# Design review: a minibinder against an abasic site processing protein

The target was an abasic site processing protein from Bacillaceae, or possibly one domain of it. Its site combined helix, strand and loop residues, with many lysines and arginines alongside several aromatic side chains.

Target sequence: MYNHFALYHSIEELETVFERPFPSISQSCHVSPSQKILTISDNKEQQASYMRWGLIPYWARHEGVGDKMAYARAETIELKRSFKFLLPENRCIIPASCFYKWRQTKNGTKQPYKVELHHKEVMAFAGLWDTWKNLELNQTIYSCTIITTRTKGLPFHRAPVLLKEGNRQAWLDSSITNQPQLMRLLLPAERNSFTIQNINHQNSKESGLLSTI

Starting binder, 64 residues: MKRELTVEELKALLKKFDPEAAKELEEQGEDPTVEELQNILAQDGFIFMNVTEEEYKKYLEEEK

Predicted starting complex, target first:
């Protein structure tokens, strides 16, 4: 399962939606696992910051373990050694403008699709984060994973969990630690929330980027 | 002697340690890759790329 996403909303739009400062965005708007991505990790209106996409568990022997941790399956977070202790206090939001899915056609070729919210609204992916210490280099790495869930009525099996506006503050509030309450926030988006576009015919830059993968 | 696990051996481990993911992958109708199976198992702490035959059998026999 692959999730590539883009963040093309302006800093001003992001600051309005999330009610906090954002740093300058100097990276390409399209991101892949292992790159640093913007995150919001508490409700204290602190500036959004960058974390490695691909969570490096505290127990990992080396940072490359994070290459296997781009996403967390919402259904089993409580059972996974990499994620089970993070839900109570290590939640984050990952802003996004769209995400991309591959879909196999009946003739066996894969077609890339761009998925956006209606009116190109900002998406708020639910995430988890951790820190990992490289003791040889005396470095601490902040890293995150995107929470996914099974879809209902969509042409794709899984998608990122999108936090509704009314749930975002609770998700970021570290004083809320009740796991059943938090798990109830990890719902699939409604099928009618999305605009889904085949991008082979829409944007040659996006098509070129995705085809090189 | 250590060796790579096959897709079928990884599926057996996945069915034991993450039966919900195993069921979902079966329902998708496409065969998962070794990498996809290893990624899910790694999230449970199984980072091993190569194991002995005895280690594989031991993992299958573990209750938890």
């Amino acid at each position: 399962m692959y999730n590539h996403f883009a963040l093309y909303h302006s800093i001003e739009e992001l600051e309005t939606v999330f009610e906090r400062p954002f740093p300058s965005i100097s990276q390409s708007c399209h991101v892949s696992p292992s790159q640093k991505i913007l995150t919001i990790s508490d409700n204290k209106e602190q500036q959004a910051s960058y974390m490695r996409w691909g969570l490096i568990p505290y127990w990992a022997r080396h940072e490359g373990v994070g290459d296997k941790m781009a996403y967390a399956r919402a259904e089993t977070i409580e059972l996974k050694r990499s994620f089970k202790f993070l839900l109570p206090e290590n939640r984050c939001i990952i802003p996004a403008s769209c995400f991309y899915k591959w879909r196999q056609t009946k003739n066996g070729t894969k077609q890339p699709y761009k998925v956006e919210l209606h009116h190109k609204e900002v998406m708020a992916f639910a995430g988890l984060w951790d820190t990992w210490k490289n003791l040889e280099l005396n470095q601490t790495i902040y890293s995150c994973t995107i929470i996914t869930t099974r879809t209902k009525g969509l042409p794709f099996h899984r998608a990122p969990v999108l936090l509704k506006e009314g749930n975002r503050q609770a998700w970021l509030d570290s004083s809320i630690t009740n796991q059943p309450q938090l798990m109830r926030l990890l719902l699939p988006a409604e099928r009618n929330s999305f605009t889904i576009q085949n991008i082979n015919h829409q944007n040659s830059k996006e098509s070129g980027l995705l085809s090189t993968i | 002697m250590k060796r790579e696990l096959t897709v079928e051996e990884l599926k057996a481990l996945l069915k034991k340690f993450d039966p919900e993911a195993a069921k979902e992958l079966e329902e998708q109708g496409e065969d998962p890759t070794v990498e996809e199976l290893q990624n899910i198992l790694a999230q449970d702490g199984f980072i091993f790329m190569n194991v002995t035959e005895e280690e594989y059998k031991k993992y299958l026999e573990e209750e938890k």

All structures and outcomes here were computed, and no affinity was measured. Each mutant was built on the current lead, the best design so far, and compared with it. Edits always refer to binder residues.

## 1. E30R

E30R reversed the charge of a binder loop residue that only grazed target Q104. The mutant ranked lower and was dropped. It could not be placed reliably, though repulsion from this basic site was a plausible cause.

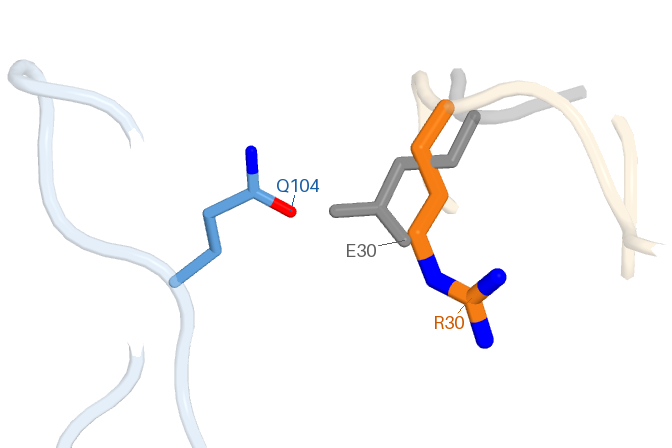
E30R near target Q104, with the old side chain in gray, the new one in orange and target residues in blue. The close-ups each come from a single predicted structure, whose polar contacts are dashed; the text goes by what most predictions agree on, which may be fewer bonds.

## 2. N39I

N39I replaced an asparagine in binder helix 3 that rested against target K68. The edit was predicted to be harmless but brought no gain, and was not kept. Isoleucine still met K68, suggesting that this contact needed no amide, while binder I47 lost touch with target W59.

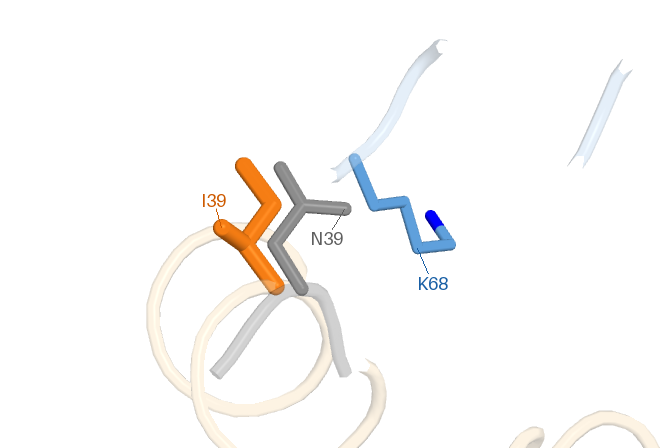
N39I beside target K68.

## 3. E24W/E30V

In binder helix 2, E24 formed salt bridges with target R73, R150 and R158, while binder E30 brushed target Q104. E24W/E30V was expected to be a much weaker binder and was discarded. No dependable pose emerged. Removing two acids probably cost attraction to the arginines, but the edits' shares could not be separated.

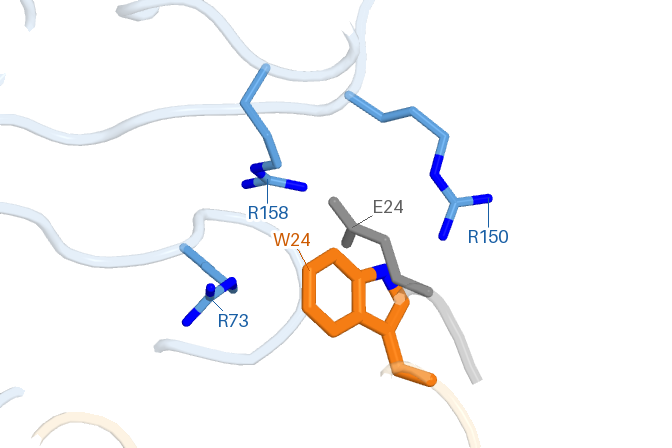
E24W with target R73, R150 and R158.

## 4. N39D/Q43Y

N39D/Q43Y changed two positions in binder helix 3. N39 had touched target K68, and Q43 had nestled among target M69, K80 and F83, hydrogen bonding to the backbone of target Y71. Predicted binding was far weaker, so the current lead stood. The binding mode was uncertain. Tyrosine may have been too bulky for the glutamine's niche, although the aspartate could also have contributed.

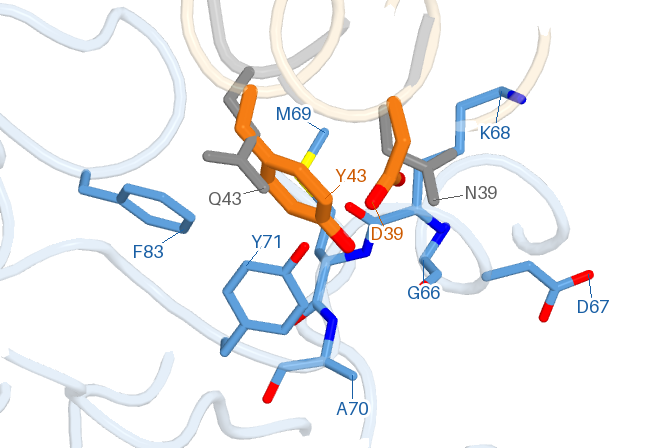
N39D/Q43Y laid onto the earlier pose, near target K68, M69, Y71 and F83.

## 5. E24Q/A42V

E24Q/A42V neutralized the acid facing the target's arginines and enlarged a helix 3 alanine lying against target K68. The pair was expected to hurt and was set aside. Binder V42 kept the K68 contact, but Q24 only skimmed target E75, T76 and R150. Binder Q28 left target H157, which gained a hydrogen bond from binder E30. The lost salt bridges seemed the likeliest cause.

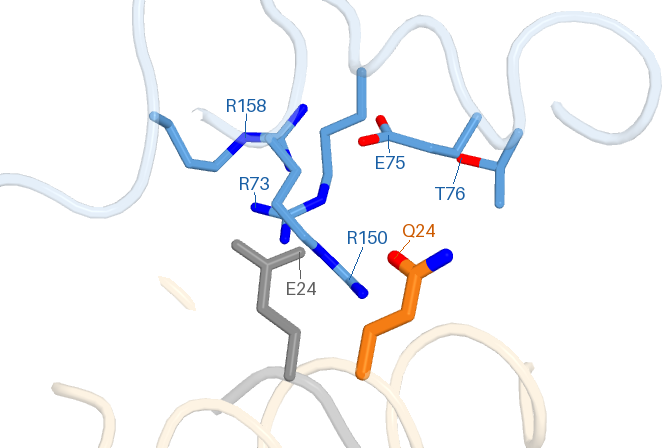
E24Q among target R73, E75, T76, R150 and R158.

## 6. E24Y

E24Y put an aromatic ring in place of the same arginine-bridging glutamate. The mutant ranked about level with the current lead, which stayed. The binder shifted: its Y24 lay against target T76, its E20 met target L79, and its E30 took over the bridges to target R73 and R158. These gains may have offset lost contacts with target R150, H157 and W59.

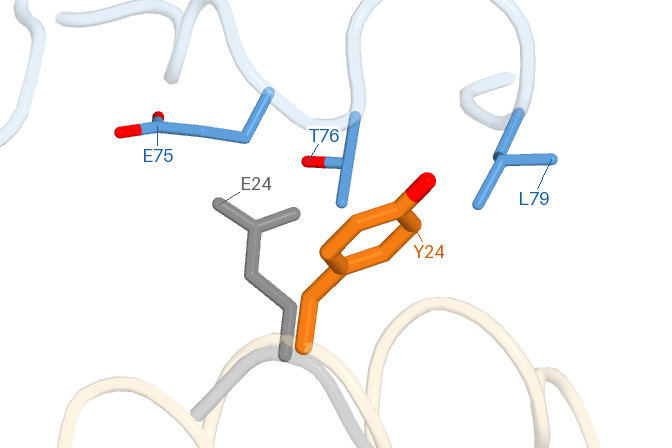
E24Y near target E75, T76 and L79, with the old binder laid onto the new pose.

## 7. Q43R

Q43R changed only the glutamine held among target M69, Y71, K80 and F83. It was predicted to be very harmful and was rejected. With no trustworthy pose, the reason had to be inferred: a longer, positive side chain probably suited neither the snug space nor its basic surroundings.

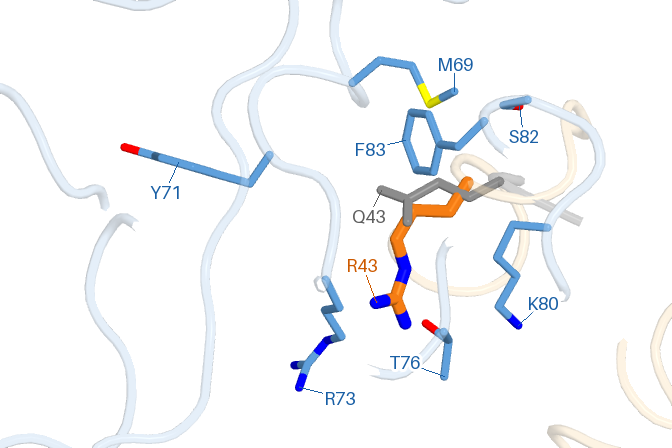
Q43R with target M69, Y71, R73, K80 and F83.

## 8. N39Q

N39Q lengthened the amide side chain resting on target K68. Predicted binding was essentially unchanged, and the edit was not adopted. Glutamine made the same contact, consistent with a conservative swap.

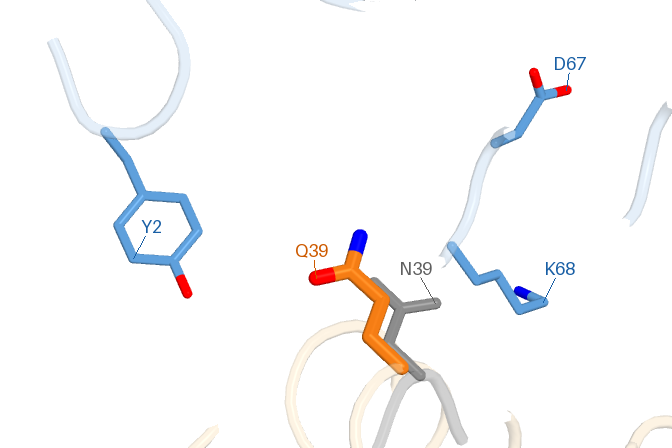
N39Q near target Y2, D67 and K68.

## 9. D18Y/E24Y

D18Y/E24Y removed two binder acids: loop residue D18, paired with target K80, and E24, paired with the target's arginines. This mutant ranked far lower and went no further. Its placement was unresolved. Since E24Y alone had been tolerated, the result pointed to D18Y, either by itself or in combination.

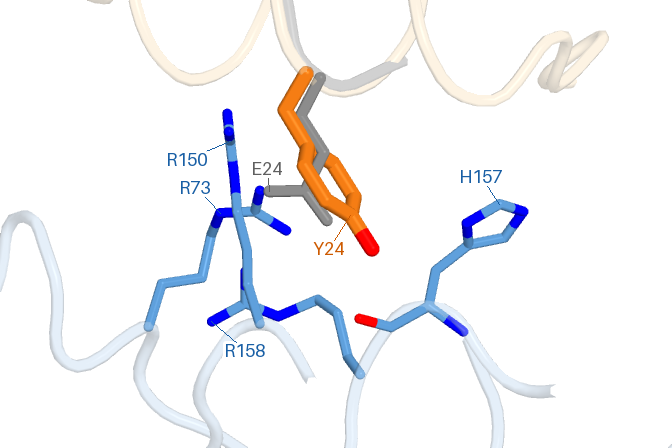
E24Y laid onto the earlier pose, with target R73, R150, H157 and R158.

## 10. E35F

E35F replaced a glutamate in binder helix 3 that had no consistent contact with the target. The mutant was expected to be a much stronger binder and became the current lead. F35 settled against target Y71, and this aromatic pairing probably buried useful nonpolar surface. Binder Q38 took over packing against target K68 from binder N39 and A42, adding a hydrogen bond. The backbone of binder Q28 bonded to target H157, while binder E27 lost its bridge to target R150.

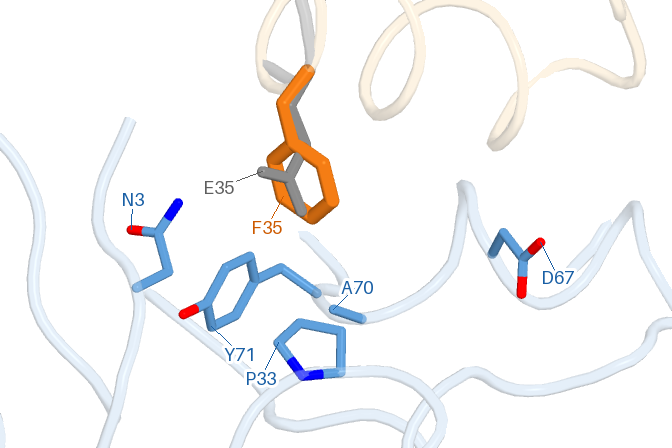
E35F near target N3, P33, D67, A70 and Y71, with the old binder laid onto the new pose.

## 11. F35L/N39V

F35L/N39V altered the ring on target Y71 and an asparagine that now hydrogen bonded to the backbone of target K68 and Y71. Predicted binding became far weaker, and both edits were dropped. No reliable pose was found. Leucine lacks the flat aromatic face and valine cannot form side-chain hydrogen bonds, so either loss could have mattered.

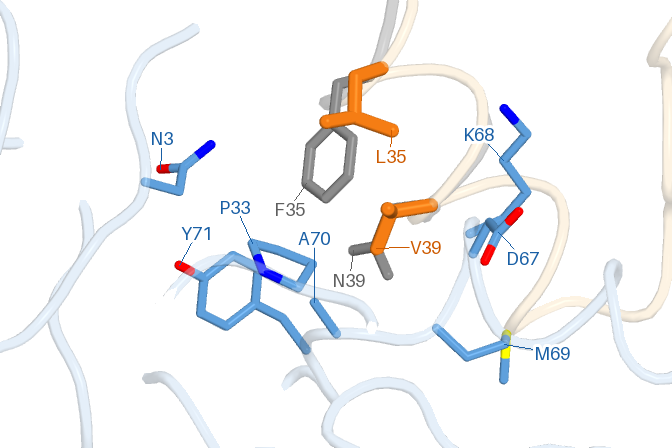
F35L/N39V laid onto the earlier pose, near target P33, K68, A70 and Y71.

## 12. D18P

D18P put proline in place of the loop aspartate bridging to target K80. The edit was expected to hurt badly and was not retained. The complex could not be modelled with confidence. Proline may have distorted the loop as well as removing the charge.

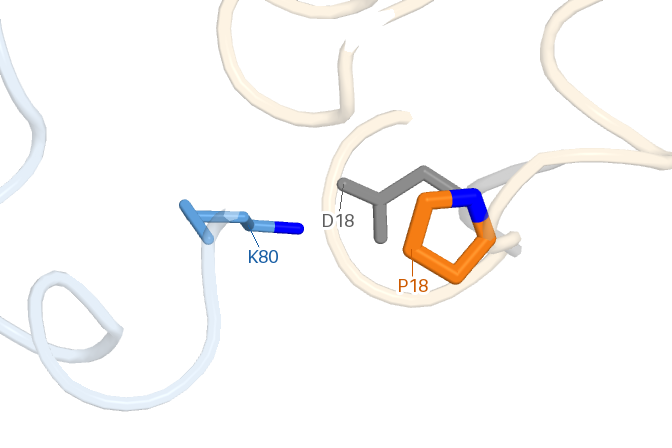
D18P laid onto the earlier pose, beside target K80.

## 13. D18E/Q28S

D18E/Q28S lengthened the acid at target K80 and shortened a helix 2 glutamine that touched target H157 and bonded to it through its backbone. Together they were predicted to be neutral, leaving the current lead in place. Binder E18 kept the salt bridge, and S28 still touched H157. Binder E30 gained hydrogen bonds to H157, perhaps balancing the loss of binder D44's bridge to K80 and binder I47's contact with target V65.

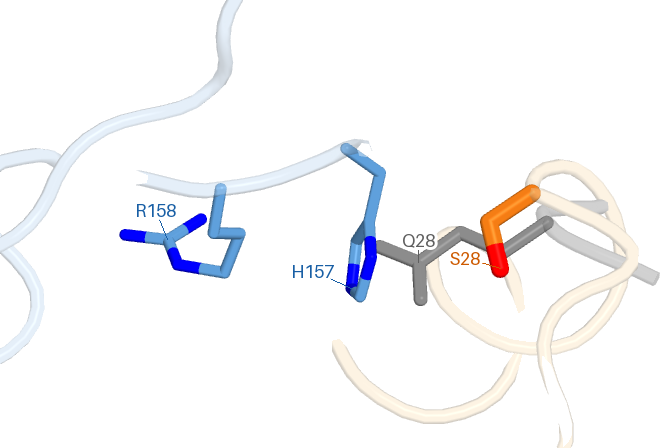
Q28S near target H157 and R158.

## 14. D18E/E24M

D18E/E24M again lengthened the acid at target K80, and swapped the arginine-bridging glutamate for methionine. The mutant ranked far lower and was abandoned. Binder E18 held its bridge, but M24 lay against target E75 and T76 in a shifted pose. As with E24Y, binder E30 picked up target R73 and R158, and binder Q28 left target H157. This time the shift also parted binder F35 from target Y71, which may explain why it was so costly.

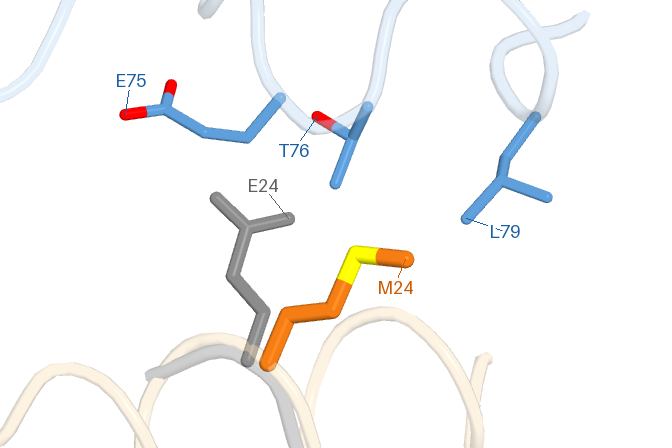
E24M near target E75, T76 and L79, with the old binder laid onto the new pose.

## 15. Q28S/M49Q

Q28S/M49Q shortened the glutamine at target H157 and replaced a binder loop methionine lying against target K68. The pair was predicted to be helpful, and the mutant became the current lead. S28 stayed against H157, while Q49 hardly reached K68. Binder E30 gained packing with H157 and a hydrogen bond to its backbone, and binder N39 leaned on target Y71. Serine may have made room for E30, but a similar gain in mutant 13 had brought no net benefit, so neither edit could take sole credit.

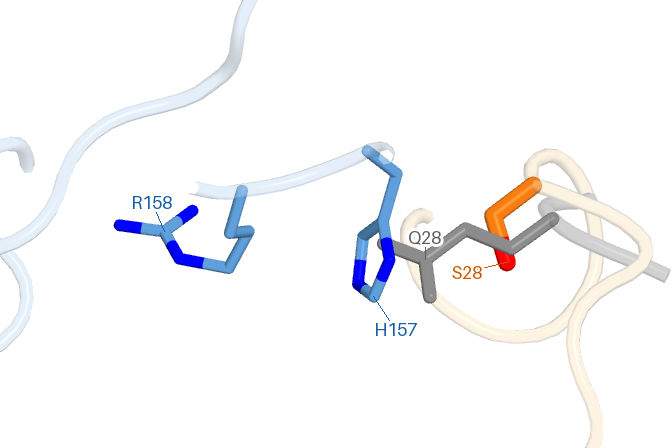
Q28S beside target H157 and R158.

## The final design

The best design was E35F/Q28S/M49Q. It ranked far higher than the start, and its interface was predicted with confidence.

Final sequence: MKRELTVEELKALLKKFDPEAAKELEESGEDPTVFELQNILAQDGFIFQNVTEEEYKKYLEEEK

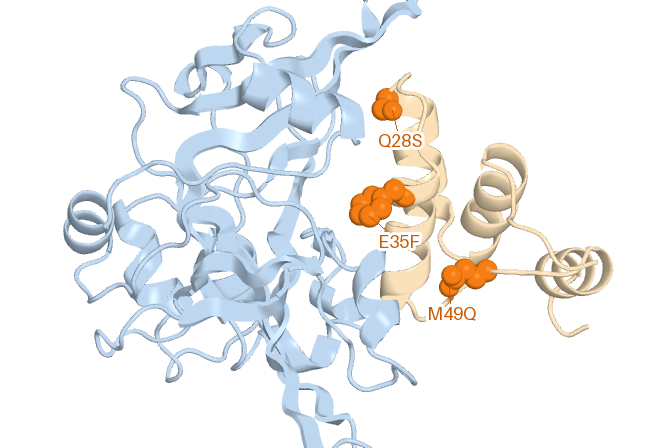
The final complex, with the target in pale blue, the binder in pale orange and side chains that differ from the start as orange spheres.

## What the target wanted

On binder helix 3, the predictions favored phenylalanine at 35 against target Y71, and glutamine at 43, tucked beside target F83 and bonded to the target's backbone. Position 39 tolerated isoleucine or glutamine before F35 arrived, but afterwards its asparagine bonded to the target's backbone and looked worth keeping.

Elsewhere on the binder, they favored an acid at 18 for target K80 and glutamate at 24 for target R73 and R158. Glutamate at 30 and serine at 28, the latter alongside Q49, suited target H157.

The changes to avoid were arginine at 30 or 43, proline at 18 and, judging only from paired edits, tyrosine at 18 or 43 and F35L with N39V. Removing the charge at 24 was tolerated only as E24Y alone, in a shifted pose, and every paired edit that removed it weakened predicted binding.